Tuning a nanobody against a DUF317 protein

This site on a DUF317 domain-containing protein from Thermomonosporaceae poses a mixed chemical problem. A binder must cover aromatic and aliphatic side chains while also satisfying a cluster of aspartates, exposed backbone groups and a lysine, all costly to strip of water without a polar partner.

Target sequence: MSLRDVGWSQQHPTKTLTDPDDGPIEVDVEMVPLIEAVWAAGHTTIMSCQDIGESILTGGTVIPEHLWERNGAYYLGMAWLKVPADQGPRLMTTWEPLARQRRGEWLAQVPIQGGRLCGYASIHLPREQITQATDLLT

Starting nanobody: QVQLVESGGGLVQPRGSLRLSCAASGFTLSNYYMSWYRQAPGKEREMVSTIRRGSGRTNYSDSVKGRFTISRDNAKNTVYLHMNSLKPEDTAVYYCNAIGKFYDPWGQGTQVTVSS

Predicted starting complex, target first:
Amino acid sequence: MSLRDVGWSQQHPTKTLTDPDDGPIEVDVEMVPLIEAVWAAGHTTIMSCQDIGESILTGGTVIPEHLWERNGAYYLGMAWLKVPADQGPRLMTTWEPLARQRRGEWLAQVPIQGGRLCGYASIHLPREQITQATDLLT
Amino acid sequence: QVQLVESGGGLVQPRGSLRLSCAASGFTLSNYYMSWYRQAPGKEREMVSTIRRGSGRTNYSDSVKGRFTISRDNAKNTVYLHMNSLKPEDTAVYYCNAIGKFYDPWGQGTQVTVSS
């Protein structure tokens, strides 16, 4: 039985937080301080995960099963969040000193269409730096 | 596994009505942002309506405000798009989407044709 039988958000232990816009939502427990700090800093979150590699390996994404082992291993130890596209660069400006400490372990994808930011930005960071990322926002 | 299946599309006359359904399996859809998008031939896919996780707050594109209504039935794990006062410009393939971890799941689409 895969963890996907109990829903995507249940691959990790969660805590219910009150999103300013969405009301009660489930957040992975290791992400809780960071997500609260992101909201307190005036930003919005769309989705988050404390370890996207673990989620891939347990079927918590739409990645085809034959790719779980390889892609899961690649992303193991990477926390992740998705924010509105215009907020991605603002957050990365704040987190630049941490990204510099561990070059190549941060990934930020900000979609651009027609020369303008659009959609949602994705930010991957080392799971080990979640606390430091939180501290830079508080 | 995770799947979104749209239904309810078809041929309809101007000023007519349709209800689209999006049935989700493999996840609890009320925990996720759910959207309807549409794509007409030769055009980019555009957002039509969203319903937020949790509280279920809704948003609409300007082109459909007052005519379309998104709704959610948690017991059936289904999102609906109620379309009224249809216009030829509403002709498109309509897609259901959830914002997911890593990749977003999409349905395969349902065709809506509003003939003049």

Residues are numbered sequentially along each chain, with no antibody numbering scheme. All structures and binding effects here come from computation, not measurement.

At the start, the binder's CDR2 loop faces the acidic cluster, while CDR3 reaches the hydrophobic surface around target Trp8 and Ile52. Binder Asp104 forms a salt bridge with target Lys82. Each trial mutates the template, the best nanobody so far, and is compared with it. Mutations are carried forward only when they improve on it.

1. Binder Arg52 in CDR2 forms a salt bridge with target Asp22, and Phe102 in CDR3 rests against target Ile52, Ile63 and Tyr75. What do R52L and F102N do together? Prediction: The pair is computed to be unfavorable, and no reliable pose emerges. Removing a charge partner and making a hydrophobic contact polar could each be costly, but their effects cannot be separated.

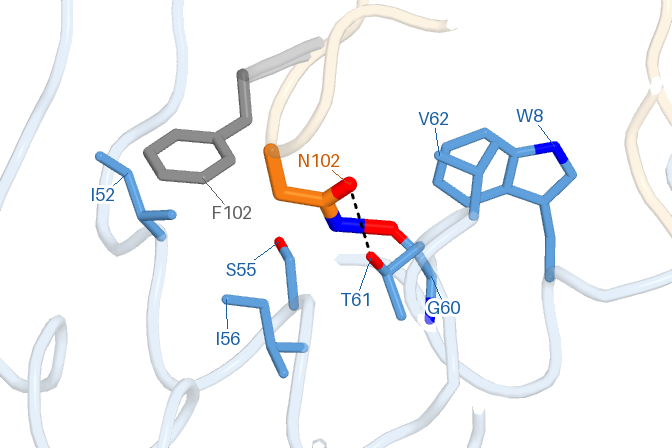
F102N near target Ile52, Ile56 and Val62, with the old side chain gray, the new one orange and target residues blue. The close-ups each come from a single predicted structure, whose polar contacts are dashed; a bond that most other predictions lack is treated as absent in the text.

2. Lys101 in the binder's CDR3 lies along target Trp8, Cys49, Ile52 and Trp80 and hydrogen-bonds to the Trp8 backbone. How does K101S fare? Prediction: Serine is computed to be unfavorable, leaving the binder's placement uncertain. Lysine's long hydrocarbon stem probably covers surface that serine cannot reach.

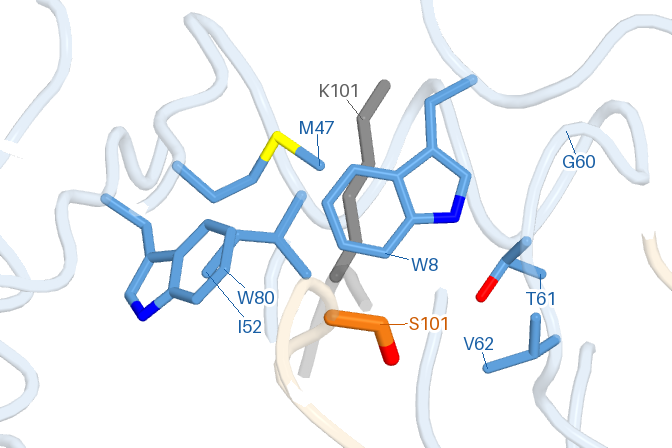
K101S among target Trp8, Ile52 and Trp80.

3. Binder Arg53 in CDR2 pairs with target Asp19 and Asp22, touches Ile25 and Ile46, and hydrogen-bonds to the backbone of Thr45 and Ile46. What follows from R53L? Prediction: The mutation is computed to be unfavorable, with no dependable pose. Leucine might suit the isoleucines, but it offers neither charge nor side-chain hydrogen bonds.

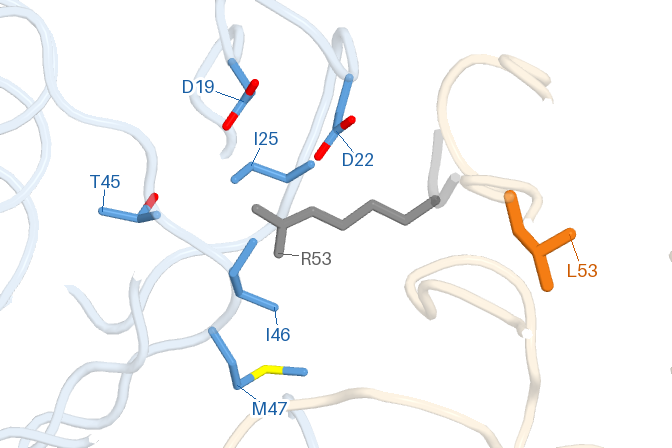
R53L overlaid on the template's pose, near target Asp19, Asp22 and Ile46.

4. With binder Arg53 again spanning the target's aspartates and backbone, what is the effect of R53Y? Prediction: Tyrosine is computed to be unfavorable, and its contacts cannot be assigned with confidence. A rigid ring with a hydroxyl is probably a poor substitute for arginine's flexible, charged hydrogen-bond donor.

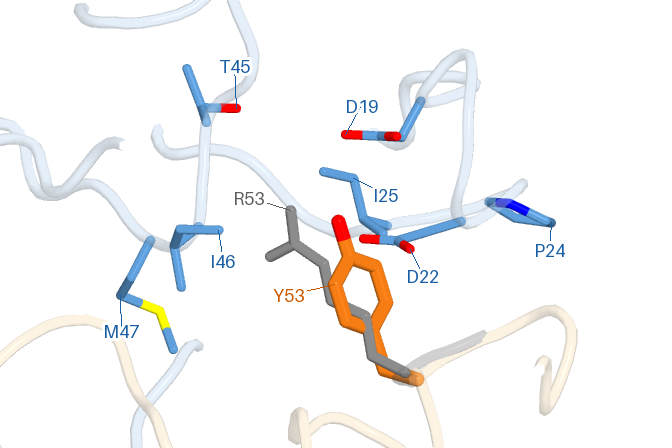
R53Y overlaid on the template's pose, near target Asp22, Ile25 and Ile46.

5. Tyr32 in the binder's CDR1 leans on target Trp8 and Met47. What does Y32L do? Prediction: It is computed to be about neutral, so the template keeps tyrosine. Leucine only grazes target Val6 and Met47. Elsewhere, binder Arg57 gains a salt bridge to target Asp21 and CDR3 adds packing, while binder Val2 and Tyr33 lose some. These changes may cancel out.

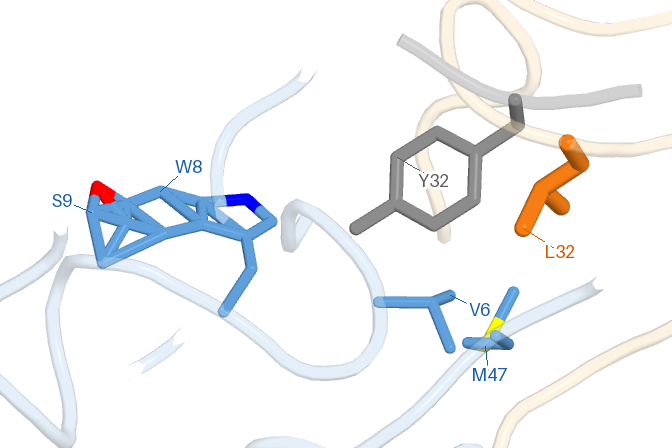
Y32L beside target Val6, Trp8 and Met47.

6. Binder Arg53 engages target Asp19 and Asp22, while Pro105 in CDR3 sits against target Val62. How does R53N with P105Q compare? Prediction: This combination is computed to be strongly unfavorable and yields no trustworthy pose. Asparagine lacks arginine's reach and charge, and glutamine lacks proline's rigidity. Either could contribute.

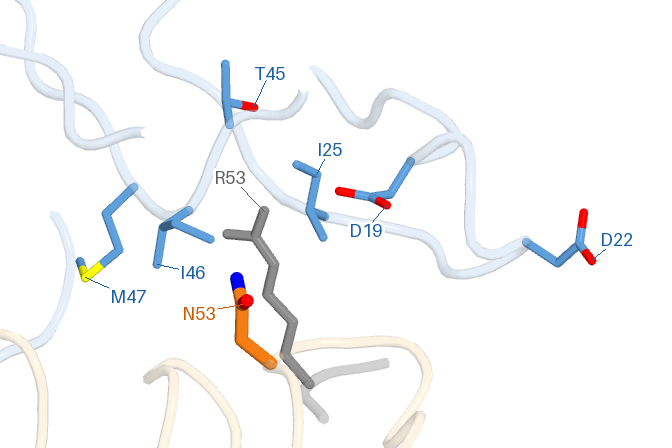
R53N near target Asp19, Asp22 and Ile46.

7. What happens when R53S alone replaces the binder arginine that contacts the target's aspartates and the Thr45 and Ile46 backbone? Prediction: The change is computed to be strongly unfavorable, with the pose unresolved. Alongside leucine and tyrosine, serine suggests that this position needs length, charge and hydrogen bonding together.

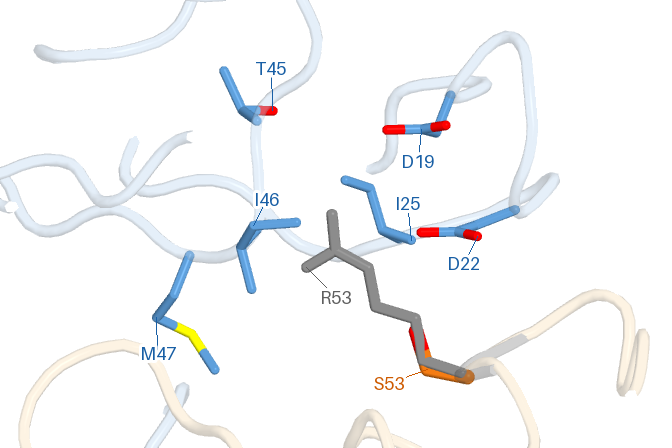
R53S overlaid on the template's pose, near target Asp22, Thr45 and Ile46.

8. Binder Pro105 touches target Val62. What is the result of P105G? Prediction: Glycine is computed to be strongly unfavorable, and no convincing pose is found. So modest a contact hardly explains this, so proline's ring may also hold the base of CDR3 in shape.

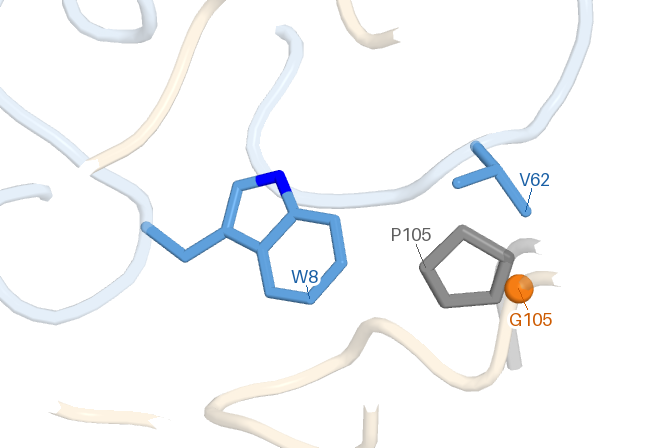
P105G overlaid on the template's pose, near target Trp8 and Val62.

9. Gly100 in the binder's CDR3 skims target Trp8, Met47, Trp80 and Lys82, and Pro105 meets target Val62. What comes of G100T with P105V? Prediction: Together they are computed to be unfavorable, without a reliable pose. Threonine may crowd a tight space, or valine may lack proline's restraint on the backbone. The trial cannot distinguish these.

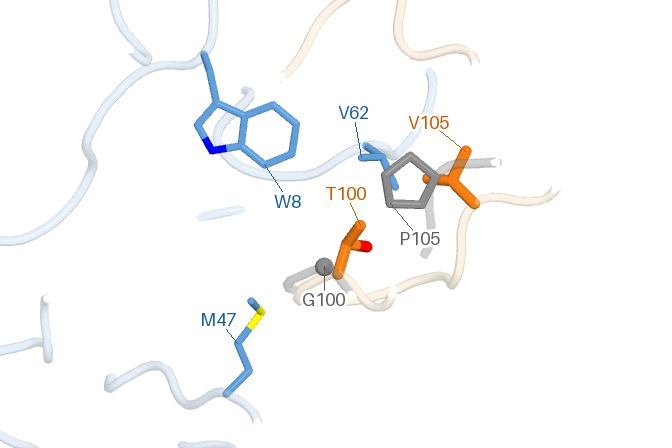
G100T and P105V near target Trp8, Met47 and Val62.

10. Gly54 in the binder's CDR2 makes only glancing contact with target Asp22 and Pro24. How does G54T fare? Prediction: Threonine is computed to be favorable and joins the template. It nestles against both residues, hydrogen-bonding to the Pro24 backbone and, through its own backbone, to Asp22. Its methyl and hydroxyl plausibly suit this partly polar edge. The pose also shifts: binder Phe27 reaches target Val62 and Asn31 reaches target Trp8, while binder Tyr33 loses its hydrogen bond to target Asp22. The gain may therefore not be purely local.

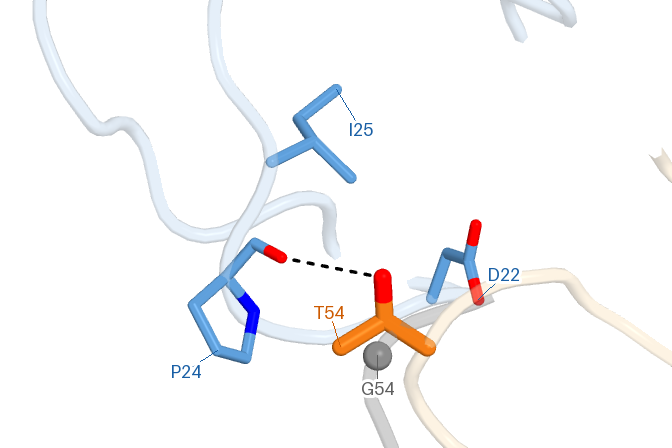
G54T beside target Asp22, Pro24 and Ile25.

11. In this template, binder Lys101 lies against target Trp8, Ile52, Thr61 and Trp80. What does K101S do here? Prediction: It is computed to be strongly unfavorable, and the pose becomes uncertain. Lysine no longer hydrogen-bonds to the Trp8 backbone in the template, which suggests that its length matters apart from that bond.

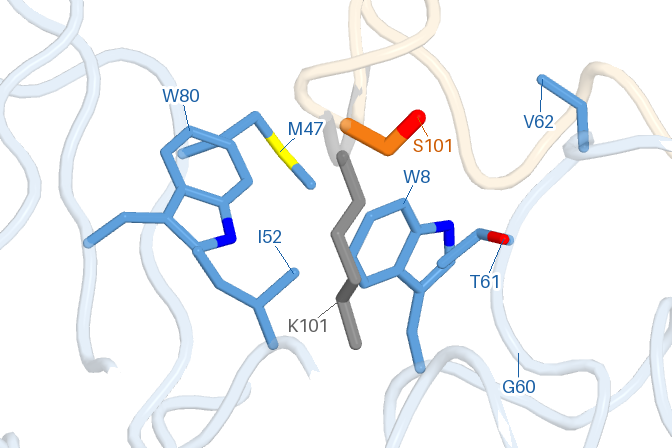
K101S among target Trp8, Thr61 and Trp80.

12. Tyr33 in the binder's CDR1 contacts target Ile46, and Lys101 covers target Trp8, Ile52, Thr61 and Trp80. What is the effect of Y33D with K101F? Prediction: The pair is computed to be favorable, and both enter the template. Phe101 keeps lysine's partners and adds target Cys49 and Ser55, while Asp33 sits near the like charge of target Asp22. Binder Thr54 gains a hydrogen bond to Asp22, Arg53 loses its salt bridge there, and Phe102 and Pro105 lose some packing. This trial alone credits neither mutation.

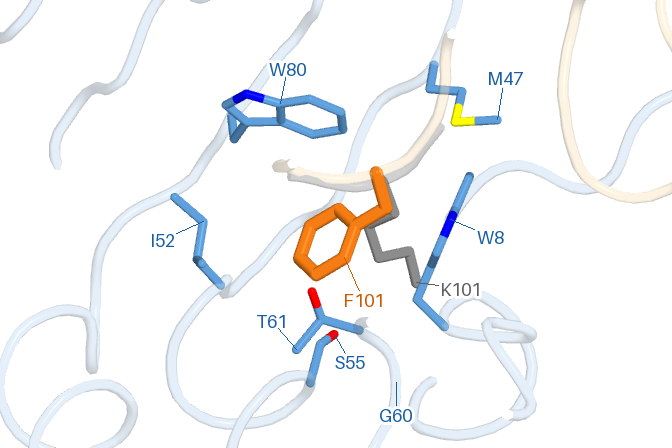
K101F among target Trp8, Ile52, Ser55 and Trp80.

13. Binder Asp33 lies close to the negative charge of target Asp22. What follows from D33L? Prediction: Leucine is computed to be unfavorable. It contacts target Ile46 and Tyr120, but binder Arg52 loses a salt bridge to target Asp21, and Thr54 loses a hydrogen bond to target Asp22 and its packing against Pro24. Aspartate may help position CDR2, outweighing the expected repulsion.

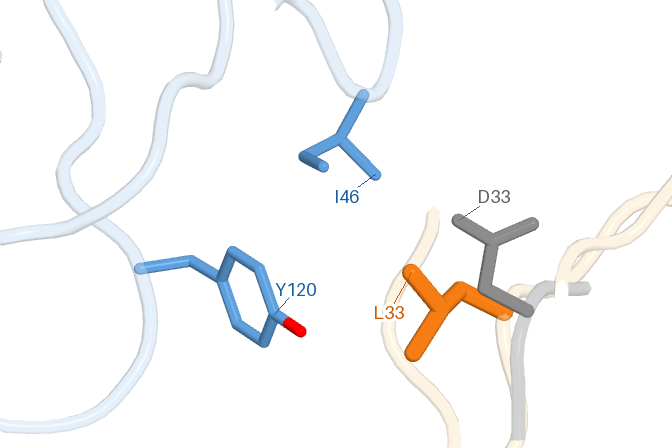
D33L beside target Ile46 and Tyr120.

14. Thr50 in the binder's CDR2 just brushes target Tyr120. How does T50L compare? Prediction: The swap is computed to be unfavorable. Leucine makes no better contact with Tyr120, and binder Ser55 loses a hydrogen bond to the target's Asp21 backbone. The extra bulk may disturb CDR2, though the contacts explain little.

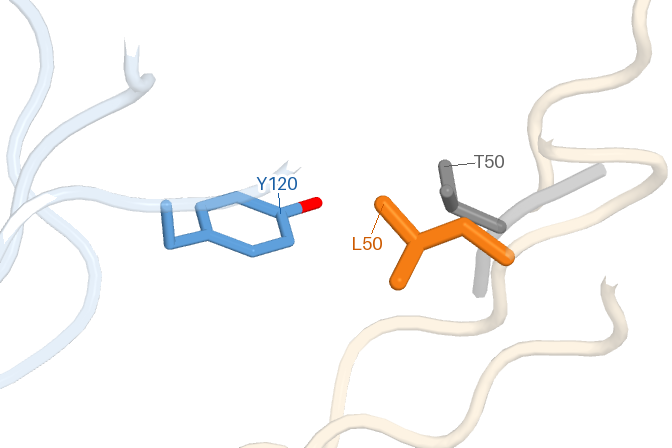
T50L near target Tyr120.

15. Binder Phe101 touches target Trp8, Cys49, Ile52, Ser55, Thr61 and Trp80. What does F101K do? Prediction: Restoring lysine is computed to be favorable, and the template adopts it. Contact with Cys49 and Ser55 is lost, but binder Phe102 regains target Thr61 and Pro105 regains target Val62. A long, flexible chain may let its neighbors settle better than a ring does. This design differs from that of trial 10 only by Y33D, so the aspartate earns credit for the predicted gain between them.

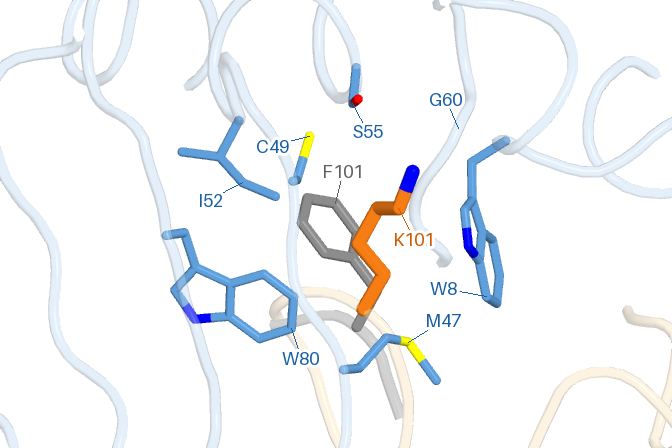
F101K among target Trp8, Cys49, Ile52 and Trp80.

16. Binder Arg53 now hydrogen-bonds to the target's Ile46 backbone and touches Met47, while Phe102 lies among target Ile52, Ile56, Thr61, Ile63 and Tyr75. What comes of R53Y with F102Y? Prediction: The pair is computed to be strongly unfavorable, so the template stands. Tyr53 lies against target Trp8 instead, and Tyr102 hydrogen-bonds to target Asn71 but leaves Ile52. Binder Arg52 loses its salt bridge to target Asp21, and Thr54 its backbone hydrogen bond to target Asp22. Trial 4 makes R53Y a suspect, but F102Y is never tested alone.

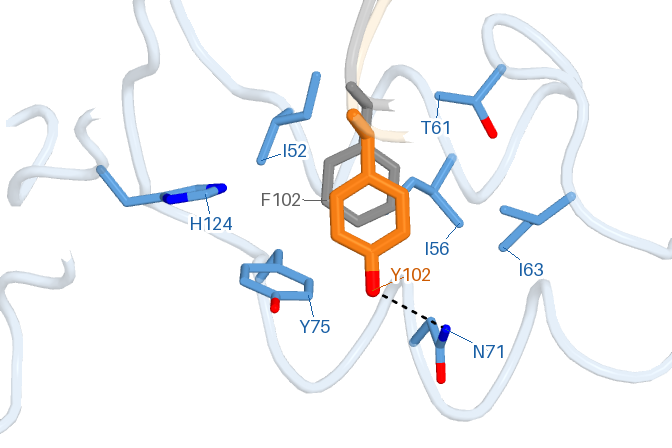
F102Y among target Ile52, Ile56, Ile63, Asn71 and Tyr75.

The best design comes from trial 15 and carries Y33D and G54T. It is computed to be far more favorable than the start, with a confidently modelled interface.

Final nanobody: QVQLVESGGGLVQPRGSLRLSCAASGFTLSNYDMSWYRQAPGKEREMVSTIRRTSGRTNYSDSVKGRFTISRDNAKNTVYLHMNSLKPEDTAVYYCNAIGKFYDPWGQGTQVTVSS

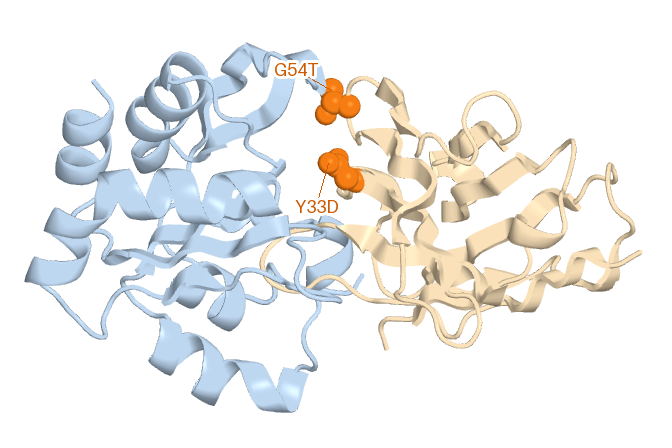
The final complex, with the target pale blue, the binder pale orange and side chains that differ from the start as orange spheres.

At the target's acidic edge, the predictions favor a polar CDR2: Arg52 and Arg57 pair with target Asp21, while Thr54 and Ser55 hydrogen-bond to target Asp22. Binder position 53 favors arginine, even though its modelled role ends up being contact with target Met47 and the Ile46 backbone. Position 33 favors aspartate over tyrosine or leucine, a preference its direct contacts do not explain.

On the hydrophobic side, the predictions favor long, flexible Lys101 against target Trp8 and Trp80, and Pro105 beside target Val62. Binder Phe102 and Tyr103 supply aromatic packing around target Ile63, and Asp104 pairs with target Lys82, though none of these is varied alone. The predictions argue against shortening Lys101, replacing Arg53 or Pro105, and putting leucine at position 33 or 50, since added hydrophobic bulk there comes at the expense of CDR2's polar contacts.